Biochemist: One serine stands out at this site, the kind that usually bears the cofactor arm in carrier domains. The target is the carrier domain-containing protein of Adineta steineri: MEDLIHSYPILKTRLEHLIDQTRLNSNANSGISTNGNEITIPSISTYISTLLATSNLDVNEALTVQGLDSLLAVELSAGLKKQFGLVISQLALLGGLSVKQIVESVSI

The starting minibinder is: SNKNLKVVKFNVKGVPEEIITDNLEHQKIKLEKLKEDLKSGSGDKEDIKEMIDILKDNVEDTKAQVDHPLIDEIMDIIKSI

A model of the two together, with the target as the first chain:
Amino acid sequence: MEDLIHSYPILKTRLEHLIDQTRLNSNANSGISTNGNEITIPSISTYISTLLATSNLDVNEALTVQGLDSLLAVELSAGLKKQFGLVISQLALLGGLSVKQIVESVSI
Amino acid sequence: SNKNLKVVKFNVKGVPEEIITDNLEHQKIKLEKLKEDLKSGSGDKEDIKEMIDILKDNVEDTKAQVDHPLIDEIMDIIKSI
Repeated sequence: MEDLIHSYPILKTRLEHLIDQTRLNSNANSGISTNGNEITIPSISTYISTLLATSNLDVNEALTVQGLDSLLAVELSAGLKKQFGLVISQLALLGGLSVKQIVESVSI
Repeated sequence: SNKNLKVVKFNVKGVPEEIITDNLEHQKIKLEKLKEDLKSGSGDKEDIKEMIDILKDNVEDTKAQVDHPLIDEIMDIIKSI
């Protein structure tokens, strides 16, 4: 019953560590974000790049073709709410949204 | 800017059912882990409860848009917590 949970302990620890480090390190110089709470293409792109462990995220491409899967969508939806106050459903993220589309949906 | 919640509503029309099923299975796995963490005292209790609330809101949003047998199963897990 719990085999899948035991199979992903490293992913859980990695995501929790990244979230804690962002909260503790309000003076981040490592390019995590220029403003961790403002919803902009750079800040959202940096956050999602960290979650997907990629350095070449295309802000115009669907996240689903850049490494977002159902497991990560659970974490991404929750993380966007906690870090940015951005409420996006997991199915919306899995529906082919890009970083640009996410940011544009909350602009003005 | 304010740190108020910004709710983004997107039409999920056209998401394949296989993706919906896979997503709901992963949400079920996550909720079962959170339930286990609460029982064992592992982690921050308030953070776990916040995550459960976020996942409950996501499942309710899905339920408003699709019929899926895993939704009832997941809601039963949430009630058992």

How do they fit together?

Structural biologist: All structures and outcomes here are computed, with no measured affinity behind them. That serine, target S70, meets the binder's first helix, as do target Q90, L91 and L94. The second helix lies against target A78 and K81, while the binder's N-terminal stretch pairs backbone to backbone with target G85 and V87.

Biochemist: With that as the baseline, what does D47Y do?

Structural biologist: It is predicted to weaken binding. Binder D47, in the second helix, has no lasting target contact, and the tyrosine mutant cannot be placed reliably, so contacts offer no explanation.

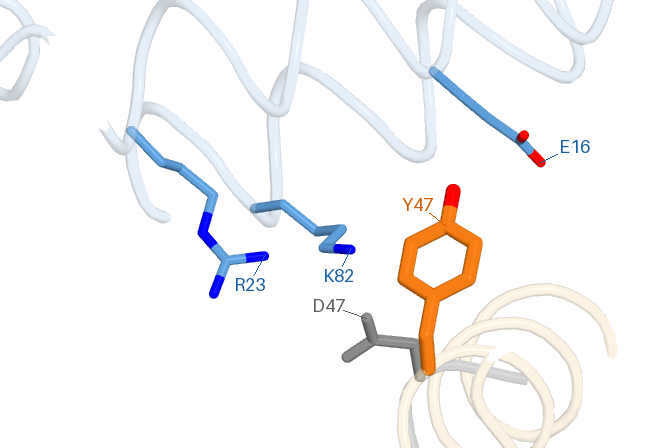
D47Y overlaid on the baseline pose near target E16, R23 and K82, with the old side chain gray, the new one orange and target residues blue. Here and below, any dashes link polar atoms that lie close in one sampled model; the discussion ignores those that don't recur across predictions.

Biochemist: And N23H, in the first helix?

Structural biologist: That ranks lower. The asparagine hydrogen-bonds to target S70 and Q90 and rests against L91 and L94. Histidine keeps a bond to S70 but only packs against Q90. The binder also shifts, losing its K30 salt bridge to target E75, so the cost may lie partly in that movement.

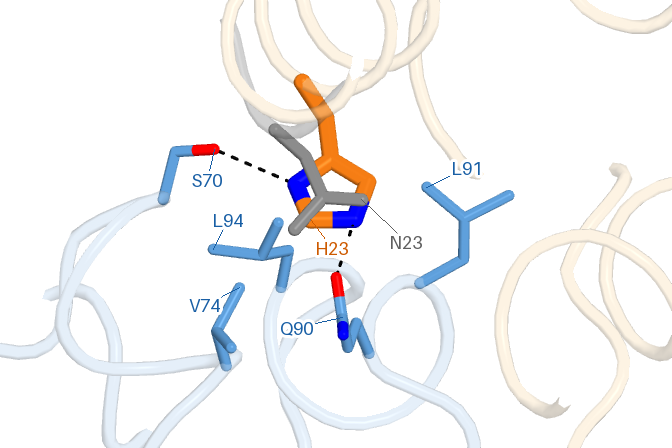
N23H among target S70, V74, Q90, L91 and L94.

Biochemist: What about E36H, further along that helix?

Structural biologist: Predicted binding is essentially unchanged. Neither side chain engages the target consistently, so the baseline stays.

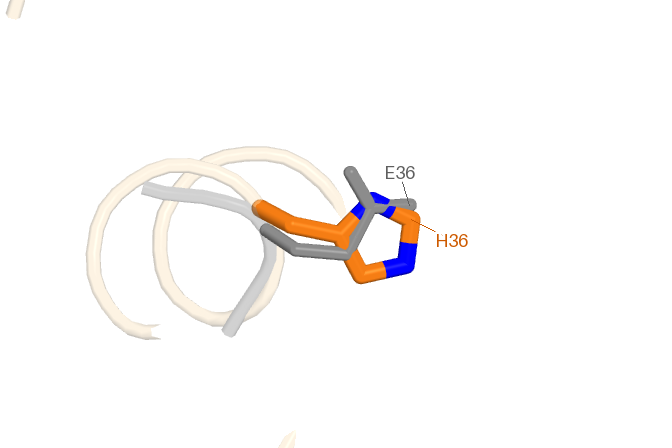
E36H, with the old binder overlaid on the new pose and no target residue near enough to show.

Biochemist: How does K30M fare?

Structural biologist: It outperforms the baseline in silico and replaces it. The first-helix lysine gives up its salt bridge with target E75, and methionine settles against target Y8 and L11. Binder K33 and L34 also reach Y8, and binder H26 reaches target L4. A flexible, nonpolar side chain apparently suits this hydrophobic patch, drawing more of the helix into contact.

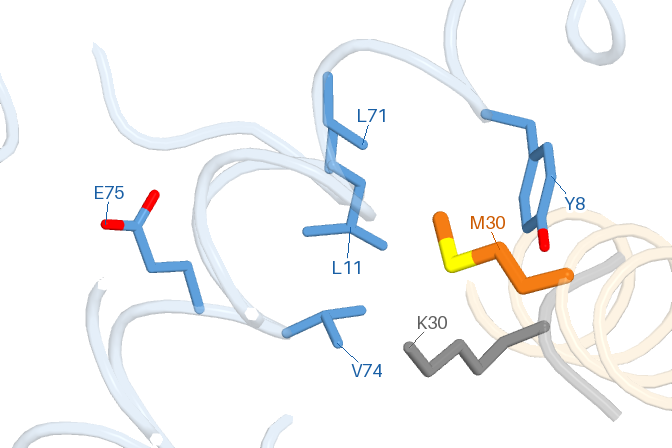
K30M with target Y8, L11, L71, V74 and E75.

Biochemist: What does N23H do on this background?

Structural biologist: It ranks about level and is not kept. Here the asparagine bonds to target Q90 and touches L94. Histidine bonds to both S70 and Q90 and adds packing on L91, while binder I19 loses target L94. The same replacement can evidently behave differently as its surroundings change.

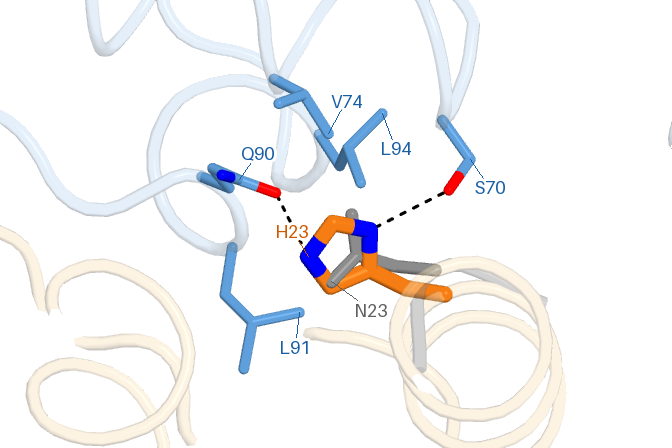
N23H on the K30M background, beside target S70, V74, Q90, L91 and L94.

Biochemist: And D37A?

Structural biologist: Predicted binding is sharply reduced. This first-helix aspartate packs against target Y8, hydrogen-bonds to it and forms a salt bridge with target K12. Alanine does none of that, which suggests the carboxylate anchors this end of the helix.

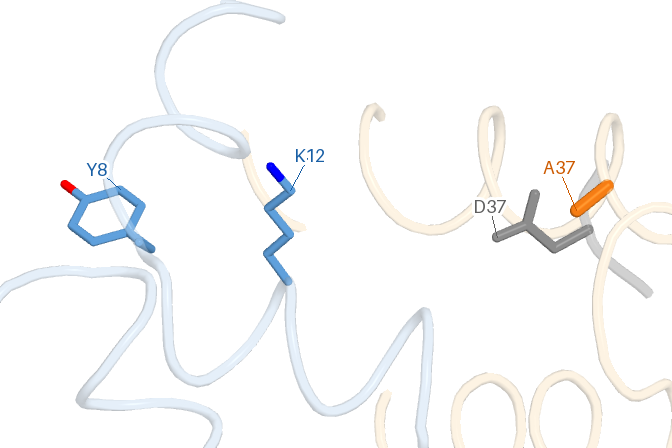
D37A beside target Y8 and K12.

Biochemist: What comes of D61E, in the second helix?

Structural biologist: The score hardly moves, and the baseline stands. Aspartate only grazes target S89, and the longer glutamate merely brushes V87, I88 and S89. Binder Q65 gains a hydrogen bond to S89, without evident benefit.

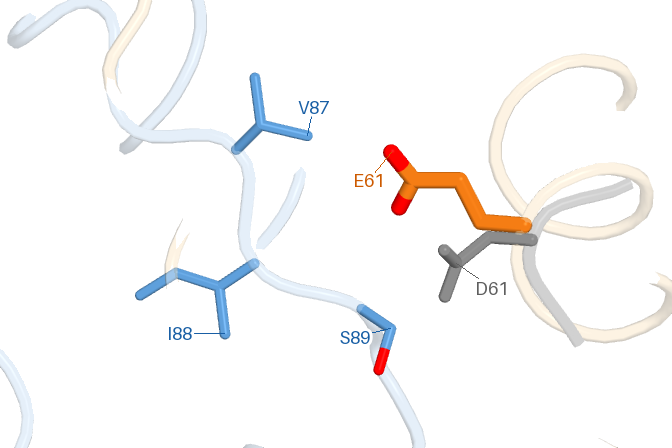
D61E near target V87, I88 and S89.

Biochemist: How about E25V, in the first helix?

Structural biologist: It underperforms in silico. Glutamate just skims target L4, and valine has no persistent contact. Elsewhere, binder L5 and I54 lose target K81 and K82, respectively. Valine's poor fit to helices could contribute, but the local contacts explain little.

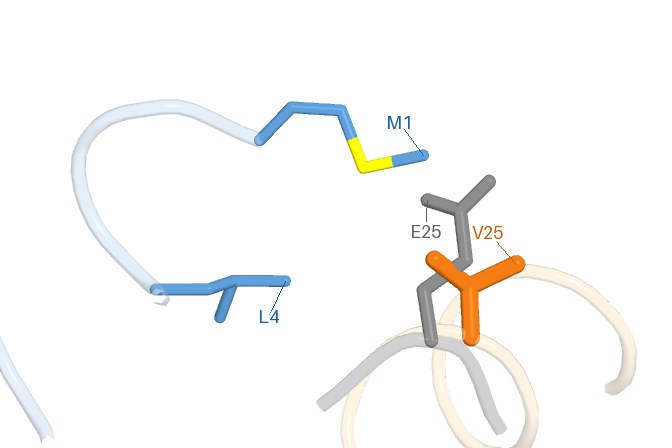
E25V near target M1 and L4.

Biochemist: And D61I?

Structural biologist: It ranks alongside the baseline, which stays. Isoleucine packs against target V87 and S89, where aspartate scarcely reaches S89. Contacts also reshuffle along the first helix, with binder Q27 losing its hydrogen bond to target Q90, and no net gain emerges.

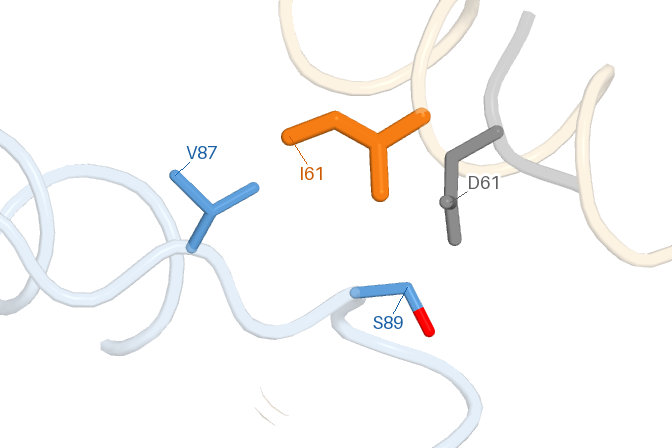
D61I beside target V87 and S89.

Biochemist: What happens with L34Y?

Structural biologist: It is far inferior by the score. The first-helix leucine lies against target Y8, whereas tyrosine meets target I19 in a shifted pose. Binder M30 loses target L11, and binder K33 loses Y8. The ring probably fits poorly in the leucine's space.

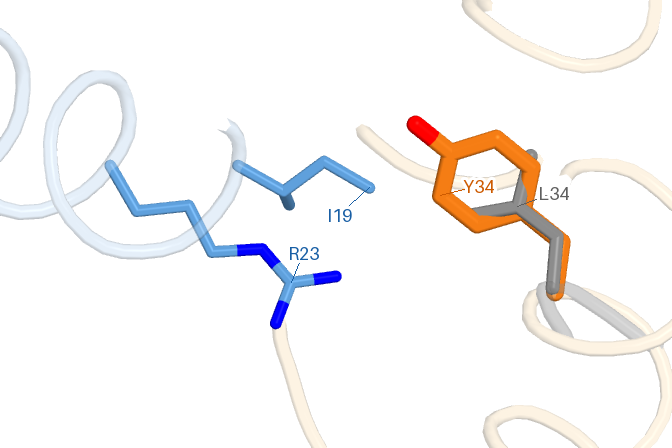
L34Y with target I19 and R23, the old binder overlaid on the new pose.

Biochemist: And I20L, early in the same helix?

Structural biologist: It is predicted to weaken binding greatly. Isoleucine sits against target L91, and with leucine the complex has no dependable pose. The two differ only in branching, so shape may matter here, either at the interface or within the binder's fold.

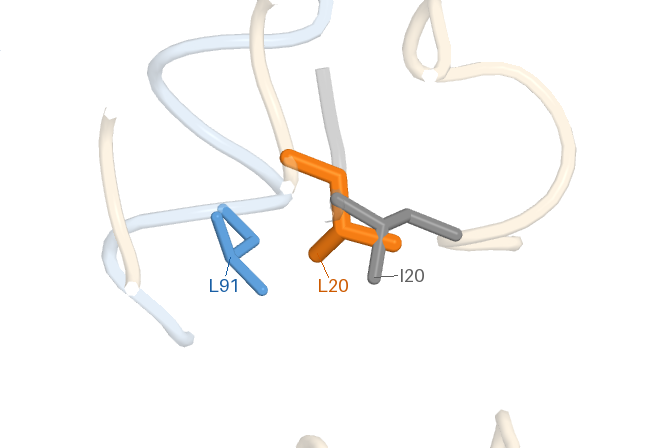
I20L beside target L91.

Biochemist: Where does N58D land?

Structural biologist: It ranks higher and becomes the baseline, carrying K30M along. In the second helix, asparagine at this stage only packs against target Q90. Aspartate touches both S89 and Q90 and hydrogen-bonds to the Q90 backbone, plausibly because a carboxylate is a good acceptor for a backbone amide. Binder K33 also gains a backbone hydrogen bond with target Y8, and binder I48 reaches target K12.

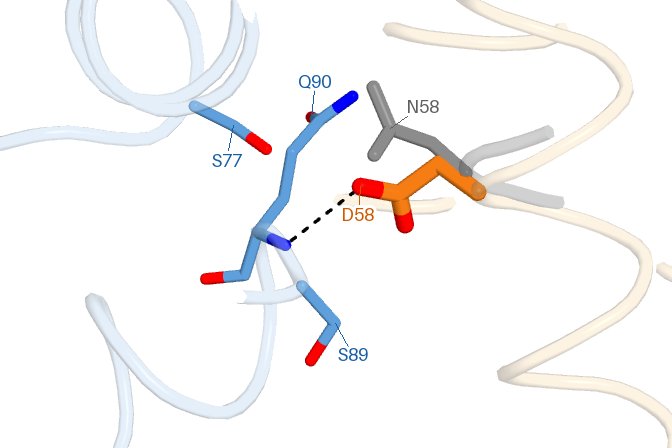
N58D with target S77, S89 and Q90.

Biochemist: What does E50K do in that helix?

Structural biologist: Predicted binding falls steeply. Glutamate forms salt bridges with target R23 and K82 while resting on target I19. Lysine keeps the I19 contact but loses both bridges and brings positive charge close to R23, so repulsion is a likely cause.

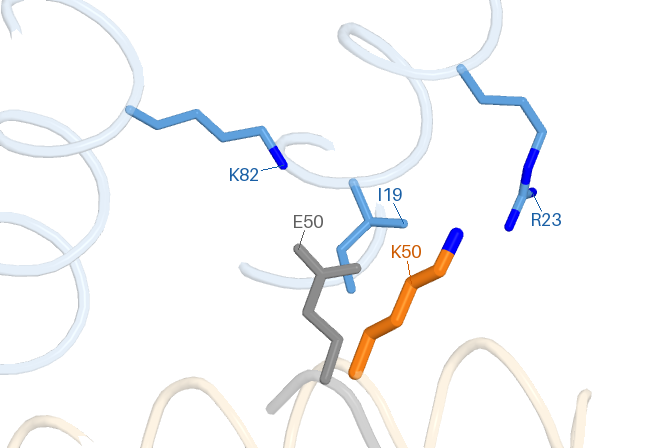
E50K with target I19, R23 and K82.

Biochemist: And L34H?

Structural biologist: That ranks much lower. Histidine fails to hold the leucine's contact with target Y8, and binder M30 comes away from target Y8 and L11. As with tyrosine, a more polar ring seems a poor substitute for an aliphatic side chain here.

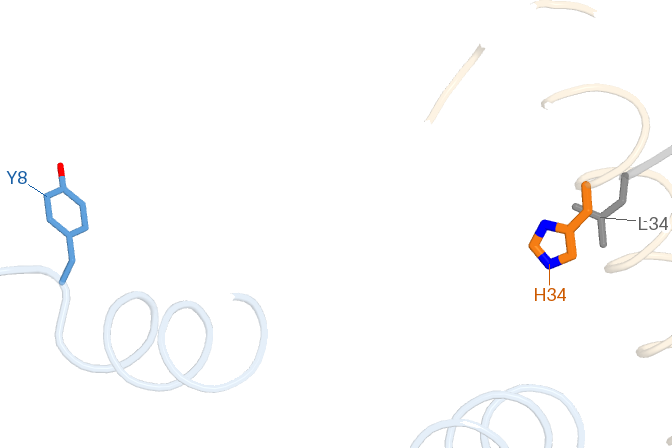
L34H beside target Y8.

Biochemist: What about V15L, in the loop before the first helix?

Structural biologist: It underperforms heavily in silico. Valine lightly touches target L91 and G95, and leucine packs against both. But the pose moves, with binder H26 losing target L4 and binder M30 losing target Y8. The added bulk may lever the binder off that distant patch.

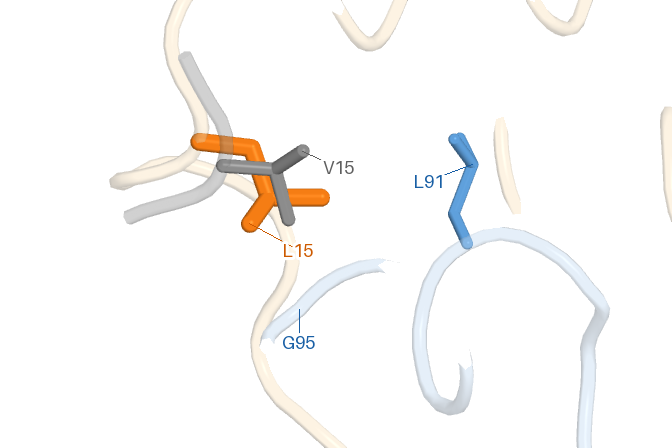
V15L near target L91 and G95.

Biochemist: And D61M?

Structural biologist: It is superior by the score and is kept. Methionine lies against target V87 and S89, replacing aspartate's glancing contact, though binder Q27 loses its hydrogen bond to target Q90. Isoleucine reaches the same two residues without benefit, so contacts alone do not explain the gain. Methionine's unbranched, flexible chain may fit more comfortably.

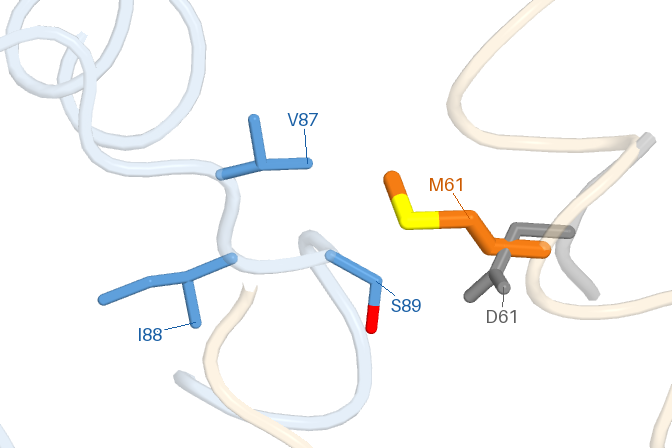
D61M beside target V87, I88 and S89.

Biochemist: Which design is best overall?

Structural biologist: K30M+N58D+D61M, which ranks far above the start and has a confidently predicted interface: SNKNLKVVKFNVKGVPEEIITDNLEHQKIMLEKLKEDLKSGSGDKEDIKEMIDILKDDVEMTKAQVDHPLIDEIMDIIKSI

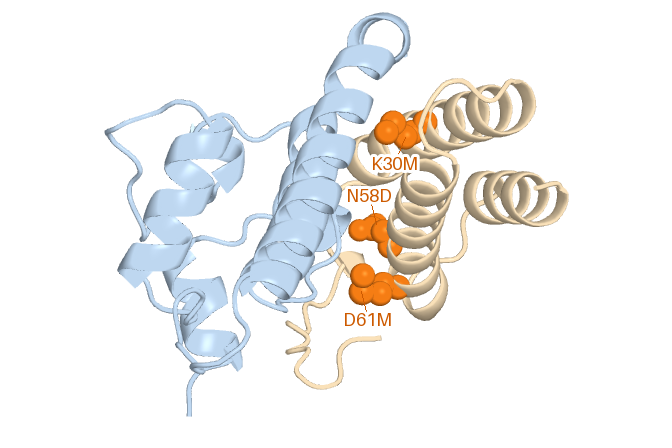
The final complex, with the target pale blue, the binder pale orange and side chains that differ from the start as orange spheres.

Biochemist: So what does this target want from a binder?

Structural biologist: The predictions favor covering target Y8 and L11 with methionine at binder position 30, supported by leucine at 34 and by aspartate at 37, which ties Y8 to target K12. They favor an acid at binder 50 facing target R23 and K82, aspartate at 58 by the backbone of target Q90, and methionine at 61 over target V87 and S89. Around target L91, they favor keeping binder I20 and the small V15, while histidine offers no advantage over binder N23. The backbone pairing with target G85 and V87 persists from start to finish, though no mutant tests it.

They disfavor tyrosine or histidine at binder 34, extra bulk at 15, leucine at 20, alanine at 37 and positive charge at 50, and less strongly valine at 25 and tyrosine at 47. Added contacts are no guarantee of better predicted binding, especially when they come with a shift away from target Y8.